Engineer: The target is a SnoaL-like protein from Paludibacterium: MNHANLVTEALQTVLSGATEPGLVERYFAPSYTQLVDGKQLDYTSFVRHLATLHQRVESLDLRIDQLIAQDDKVVSVHYVTVKKSDATQTFYKVIAVFTIQAGRIVRCEELTRLEQGDNVDRDLGSC

The starting binder is a nanobody, numbered sequentially along its chain: QVQLQESGGGLVEAGGSLRLSCLGSGLISSFNYVGWFRQAPGKEREFVASILSSDGYTNYADSVKGRFTISRDNAKNTVYLQMSSLKPEDTAVYYCAGLSKSGKYVWGQGTQVTVSS

Co-folded model of the target and the binder:
Amino acid sequence: MNHANLVTEALQTVLSGATEPGLVERYFAPSYTQLVDGKQLDYTSFVRHLATLHQRVESLDLRIDQLIAQDDKVVSVHYVTVKKSDATQTFYKVIAVFTIQAGRIVRCEELTRLEQGDNVDRDLGSC
Amino acid sequence: QVQLQESGGGLVEAGGSLRLSCLGSGLISSFNYVGWFRQAPGKEREFVASILSSDGYTNYADSVKGRFTISRDNAKNTVYLQMSSLKPEDTAVYYCAGLSKSGKYVWGQGTQVTVSS
Repeated sequence: MNHANLVTEALQTVLSGATEPGLVERYFAPSYTQLVDGKQLDYTSFVRHLATLHQRVESLDLRIDQLIAQDDKVVSVHYVTVKKSDATQTFYKVIAVFTIQAGRIVRCEELTRLEQGDNVDRDLGSC
Repeated sequence: QVQLQESGGGLVEAGGSLRLSCLGSGLISSFNYVGWFRQAPGKEREFVASILSSDGYTNYADSVKGRFTISRDNAKNTVYLQMSSLKPEDTAVYYCAGLSKSGKYVWGQGTQVTVSS
């Protein structure tokens, strides 16, 4: 699977709430680190974040606008719309750089900008 | 939207085998993955097994590992769940579900599996 397709499939599957046992491990290496707006997560914290995210939201819609792949890097521009259980919606723009080794994502560095919604919900749009 | 239809359920004795089938109305490979889930009376729906469309990577719940096998036949546009060494605890309605590229599950109608002791 080429690197662009790996990142596309990972985003579509993991961000959408499909967190069945072993699925995150198919896409992300145990050495994974994530840097989002100056906050760093390791693999364990990332998995915990995904679980918390999907408990807090009613639905999460992903739209991938651009993917640029070269060597071990993939750059994405994507949008996340989050609907909370109280029917409020927030809309985020994400620019992310993924590093891939041995067919798995080992690092992501991203900037996430709230386009519409309350700033308290900023972490809902992060991968 | 591709729709999913299960078949192959029924009554079977403990220790027996059944094969469930999940047929798509359109290409089942259009999903990121297809999975089997089950729901026993009074319990929550639980994951059983899944298979990725991209590379055939399979994943199983611990309770069925070693007894159940998920497989795909693209020519027949069908995903199978081969169940062996069935136990009364496996009694449930079994659902096929596909995870679309938009991140939504598409669910079949379910097929009853009853394992008698």

Analyst: All structures and binding effects here come from computed models of the complex, not from measurements.

Engineer: Binder N59 hydrogen-bonds to the backbone of target P21 and touches G22, while binder K101 rests against target Q12. Does N59->T/K101->S improve or worsen binding?

Analyst: It worsens predicted binding greatly. The binder cannot be placed reliably, so no contacts tell us which change is responsible. The starting design remains our reference.

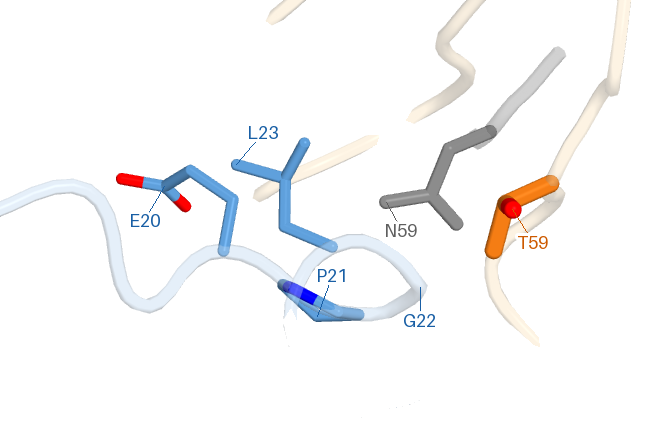
Binder change N59->T near target E20, P21, G22 and L23, with the old side chain gray, the new one orange and target residues blue. Throughout, dashed lines are the polar contacts of just the one model drawn; only those that persist from model to model count as bonds in the text.

Engineer: Binder N32 grazes target E9, Q12 and T13, binder G103 skims target S16, and binder Y105 hydrogen-bonds to target E20. Tighter or looser after N32->L/G103->S/Y105->R?

Analyst: Tighter, as modelled, so this becomes the reference. L32 settles against E9, Q12 and T13, S103 touches S16 and hydrogen-bonds to the Q12 backbone, and R105 forms a salt bridge with E20. Binder F37 also reaches E20, and binder K101 gains a backbone hydrogen bond to Q12. Fuller packing and charge pairing probably help, though no change is isolated.

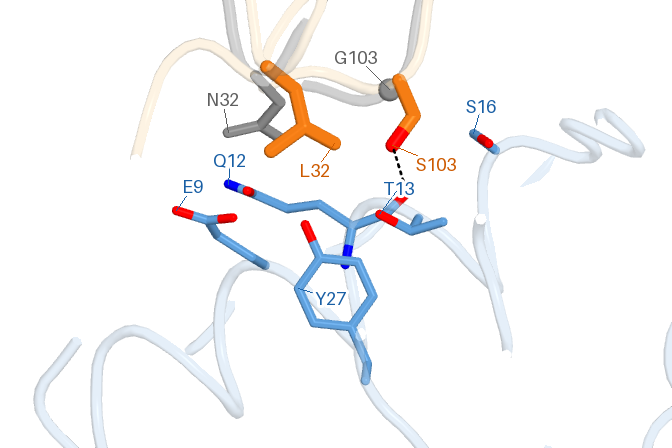
Binder changes N32->L/G103->S with target E9, Q12, T13 and S16.

Engineer: In the binder's CDR3, L99 leans on target S16, and K101 has that backbone bond. Does L99->F/K101->R reduce the hold on the target?

Analyst: Yes, the predicted hold falls sharply. R101 hydrogen-bonds to target Q12, but F99 hardly meets S16. Binder S103 leaves Q12 and S16 for the backbone of target L60. The bulkier side chains may push the loop out of a better arrangement.

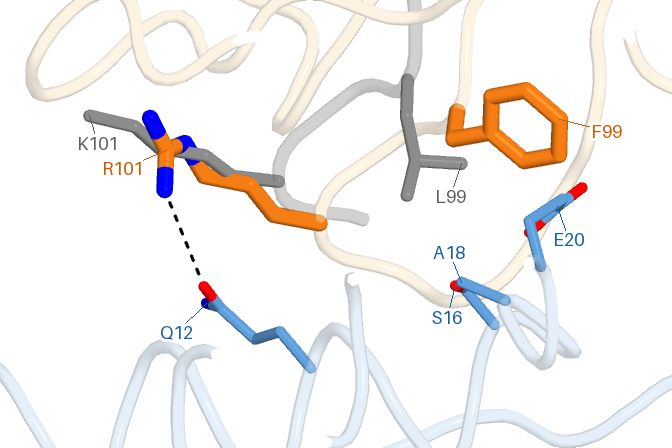
Binder changes L99->F/K101->R with target Q12, S16, A18 and E20.

Engineer: In CDR2, binder Y57 lies against target R26, and binder N59 against target G22. Is the Y57->V/N59->L candidate predicted to bind more strongly?

Analyst: No, it appears to bind more weakly. L59 touches target G22 and L23, but V57 scarcely reaches R26. A short valine probably cannot replace the broad face that a ring offers an arginine, although the leucine may share the blame.

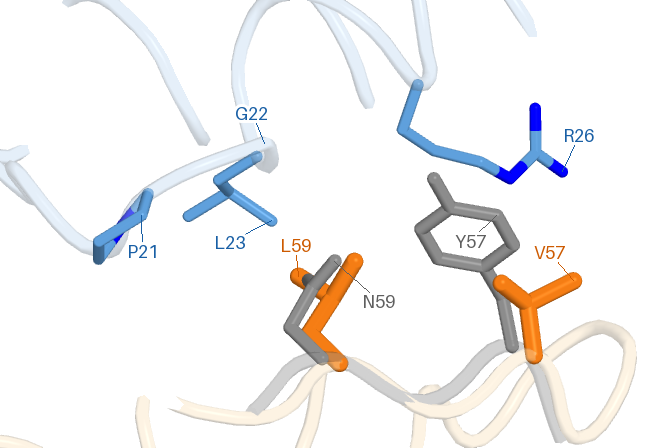
Binder changes Y57->V/N59->L with target P21, G22, L23 and R26.

Engineer: Binder L52 and Y57 both contact target R26, and binder L99 contacts target S16. Can you tell me whether L52->V/Y57->F/L99->I improves or worsens binding?

Analyst: It worsens it in the prediction. F57 stays against R26 and I99 meets target S16 and A18, but V52 only brushes R26 and its surroundings. Lost reach at position 52 is a plausible cause, though these conservative changes cannot be separated.

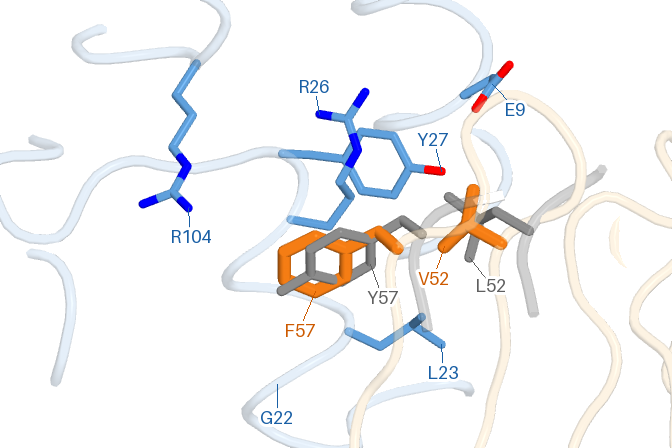
Binder changes L52->V/Y57->F with target E9, L23, R26 and Y27.

Engineer: Binder D55 forms a salt bridge with target R26, and binder N59 touches target G22. Tighter or looser after D55->F/N59->Q?

Analyst: Much looser, by prediction, with no dependable binding arrangement. Phenylalanine cannot supply the negative charge that pairs with R26, which may explain part of the loss.

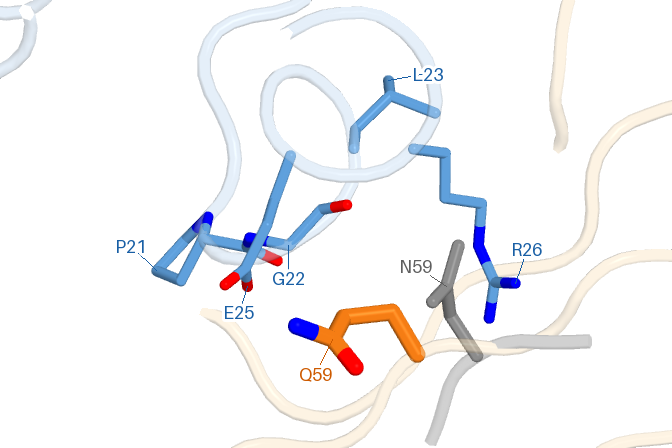
Binder change N59->Q with target P21, G22, L23 and R26.

Engineer: Binder Y33, in CDR1, hydrogen-bonds to target E20 and touches L23, while binder L99 sits against target S16. Does Y33->A/L99->Y weaken the hold?

Analyst: Yes, the modelled hold is greatly reduced. A33 only grazes L23. Y99 makes its own hydrogen bond to E20, but the binder shifts: its F37 leaves E20, and its K101 and S103 lose their bonds to target Q12. A tyrosine reaching E20 from elsewhere apparently does not replace Y33.

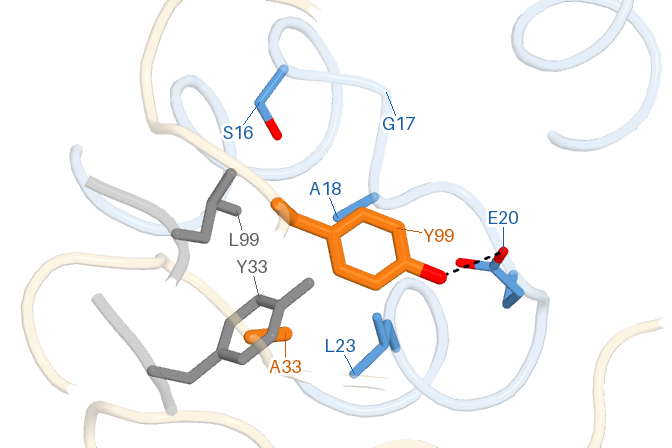
Binder changes Y33->A/L99->Y with target S16, G17, A18, E20 and L23.

Engineer: Along a target helix, binder L32 covers E9, Q12 and T13, binder S54 hydrogen-bonds to E9, and the binder's K101 backbone bonds to Q12. Is L32->N/S54->T/K101->E predicted to bind more strongly?

Analyst: No, it appears far weaker, and its placement is uncertain. Asparagine probably gives up leucine's packing, and glutamate may be unwelcome near a helix carrying the acidic E9, but no contacts confirm either idea.

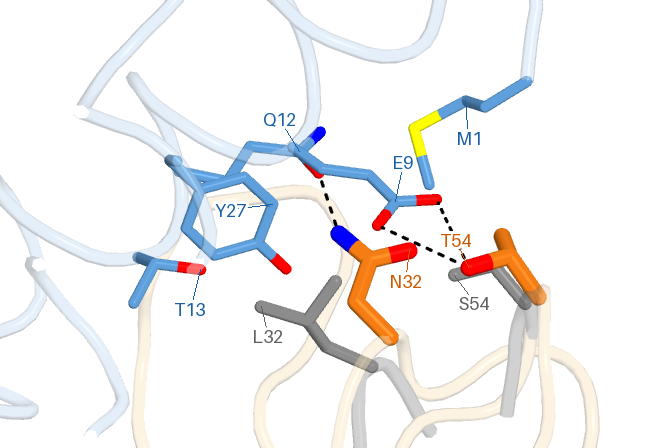
Binder changes L32->N/S54->T with target E9, Q12, T13 and Y27.

Engineer: Binder S50, in CDR2, just brushes target L23. Binder S103 touches target S16 and bonds to the Q12 backbone. Does S50->Y/S103->G improve or worsen binding?

Analyst: It improves predicted binding, and this candidate becomes the reference. Y50 lies against target E20 and L23 and hydrogen-bonds to the backbones of P21 and L23, while binder Y33 gains packing against E20. G103 gives up the serine's bond and only skims S16. The tyrosine plausibly fills underused space, although the gain belongs to the pair.

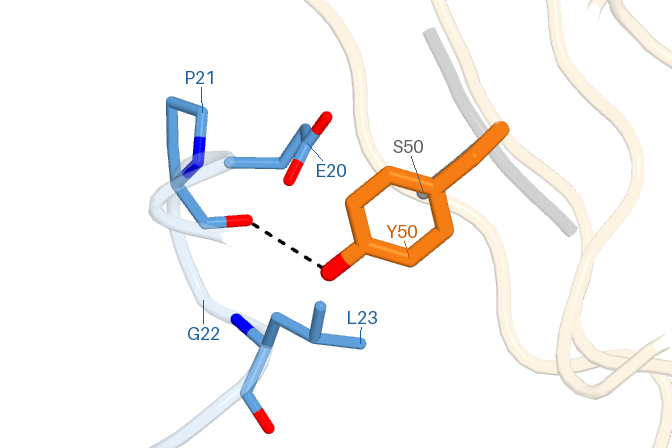
Binder change S50->Y with target E20, P21, G22 and L23.

Engineer: Binder Y50 now meets target E20, P21 and L23, and binder L99 still touches target S16. Tighter or looser after Y50->V/L99->D?

Analyst: Far looser in the model. V50 keeps only L23, D99 makes glancing contact around S16, and binder Y33 loses E20. Valine has no hydroxyl for the backbone bonds, and aspartate probably pays to shed water without finding a charged partner.

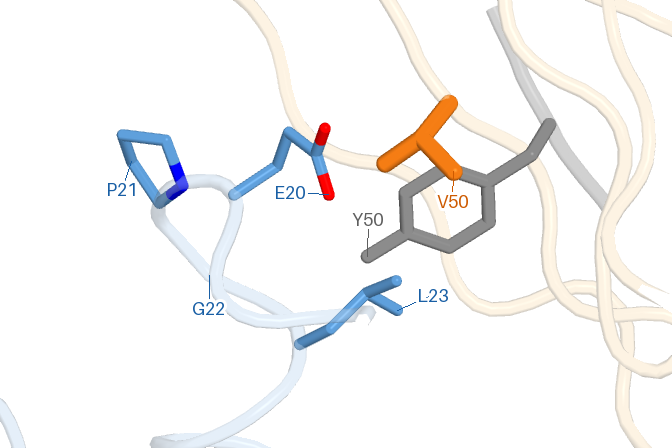
Binder change Y50->V with target E20, P21, G22 and L23.

Engineer: Binder Y50 has those same contacts, binder D55 pairs with target R26, and binder T58 has no lasting partner on the target. Does Y50->S/D55->T/T58->R reduce the hold?

Analyst: Yes, the expected hold drops steeply, and no trustworthy complex emerges. Removing both the ring and the acidic partner for R26 is a likely reason, while the effect of binder R58 is unknown.

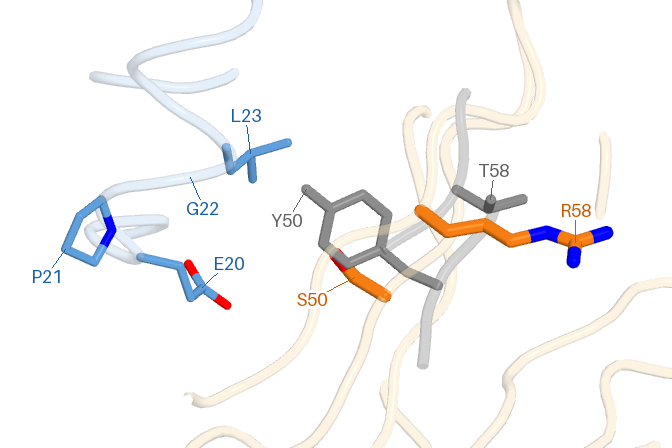
Binder changes Y50->S/T58->R with target E20, P21, G22 and L23.

Engineer: Binder Y57 rests on target R26, and binder K101 on target Q12. Is Y57->R/K101->S predicted to bind more strongly?

Analyst: No, it appears to bind more weakly. R57 still touches R26, but brings its positive charge close to target R26 and R104. S101 hardly reaches Q12. Repulsion and lost packing could both contribute.

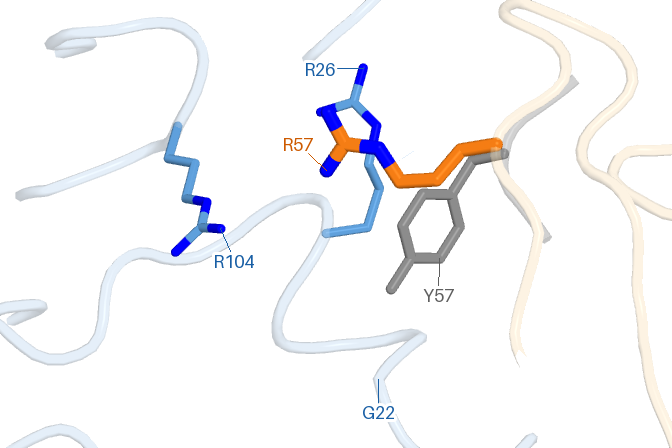
Binder change Y57->R with target G22, R26 and R104.

Engineer: Binder L52 touches target R26, binder N59 bonds to the target's P21 backbone, and binder G103 skims target S16. Does L52->E/N59->M/G103->N improve or worsen binding?

Analyst: It worsens predicted binding greatly. N103 hydrogen-bonds to the target backbone at L15, L60 and L62, and E52 forms a salt bridge with R26. However, E52 also sits near the like-charged target E9, binder M59 and Y50 lack the P21 bonds, and binder Y33 trades target E20 for Y27. The new contacts seem unable to repay the disturbed grip on the target's E20 loop.

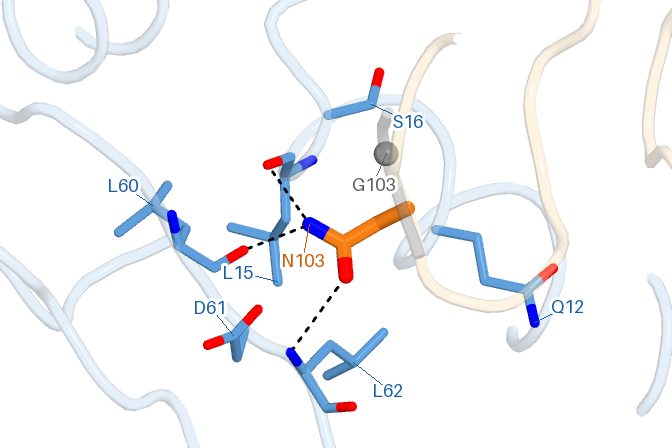
Binder change G103->N with target Q12, L15, S16, L60 and L62.

Engineer: Binder Y50 meets target E20, P21 and L23, binder K101 touches target Q12, and binder R105 pairs with E20. Tighter or looser after Y50->S/K101->S/R105->Y?

Analyst: Much looser, as computed, with no convincing placement. S50 and Y105 were both in the starting design, so they are unlikely to clash. More probably, too many supports go at once.

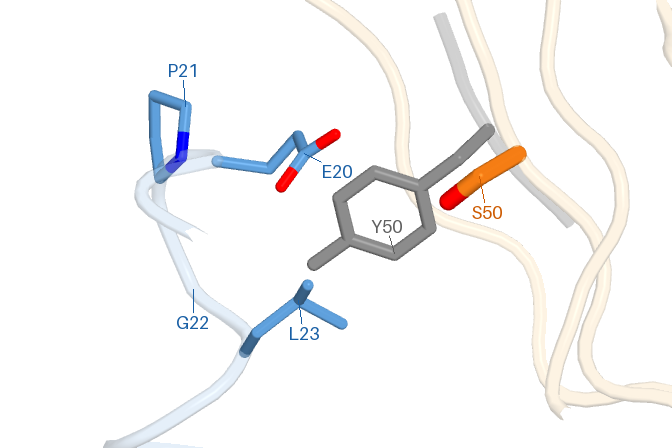
Binder change Y50->S with target E20, P21, G22 and L23.

Engineer: Binder Y50 lies against target E20 and L23, while binder L99 and, faintly, G103 touch target S16. Does Y50->E/L99->S/G103->H reduce the hold?

Analyst: Yes, the predicted hold is far weaker, and the binder's position is unresolved. Glutamate might repel E20, and serine offers less packing surface than leucine, but both explanations are inferences.

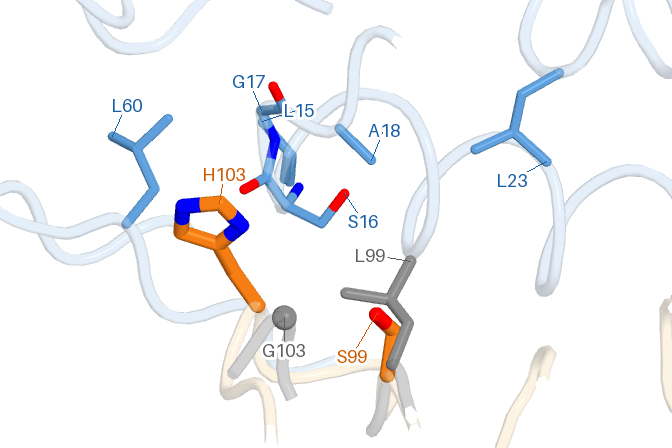
Binder changes L99->S/G103->H, laid onto the reference's pose, with target L15, S16, G17, A18 and L60.

Engineer: Binder Y33 touches target E20 and L23 and hydrogen-bonds to E20, while binder D55 pairs with target R26. Is Y33->L/D55->G predicted to bind more strongly?

Analyst: No, it appears to bind much more weakly. L33 keeps the packing without the hydrogen bond, G55 has no stable contact, and binder F37 loses E20. This suggests that nonpolar contact alone cannot stand in for the polar pairings.

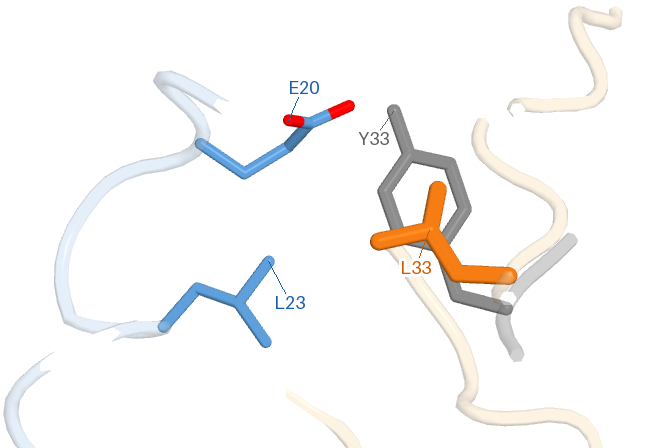
Binder change Y33->L with target E20 and L23.

Engineer: Which candidate is best overall?

Analyst: The one carrying N32->L/S50->Y/Y105->R, with position 103 back at its original glycine. Its modelled interface is confident, and it is predicted to bind far better than the start: QVQLQESGGGLVEAGGSLRLSCLGSGLISSFLYVGWFRQAPGKEREFVAYILSSDGYTNYADSVKGRFTISRDNAKNTVYLQMSSLKPEDTAVYYCAGLSKSGKRVWGQGTQVTVSS

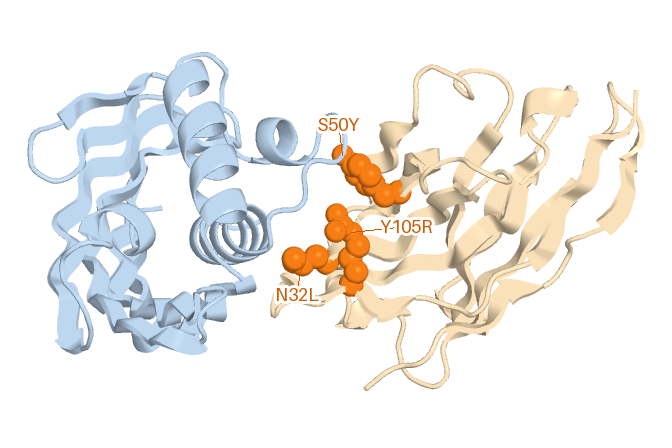
The whole final complex, with the target pale blue, the binder pale orange and the side chains of N32->L/S50->Y/Y105->R as orange spheres.

Engineer: What does this target want from a binder?

Analyst: The predictions favor a close grip on the target stretch from E20 to L23. Binder tyrosines at 33 and 50 supply both packing and hydrogen bonds, supported by the binder's positive R105, its framework rings F37 and F47, and its small amide N59.

At target R26, they favor an acid at binder position 55, a leucine at 52 and a tyrosine at 57. Along the target helix from E9 to S16, they favor binder leucines at 32 and 99, a small hydroxyl at 54 and lysine's long chain at 101.

They disfavor shrinking those tyrosines, removing the acid at binder 55, putting positive charge at 57, or adding acids at 50, 52, 99 or 101. Aromatic rings at 99 and replacements for N59 also appear only in candidates predicted to be weaker. Because every candidate combines changes, these preferences are inferred, but they point toward filling gaps while preserving the pairings with target E20 and R26.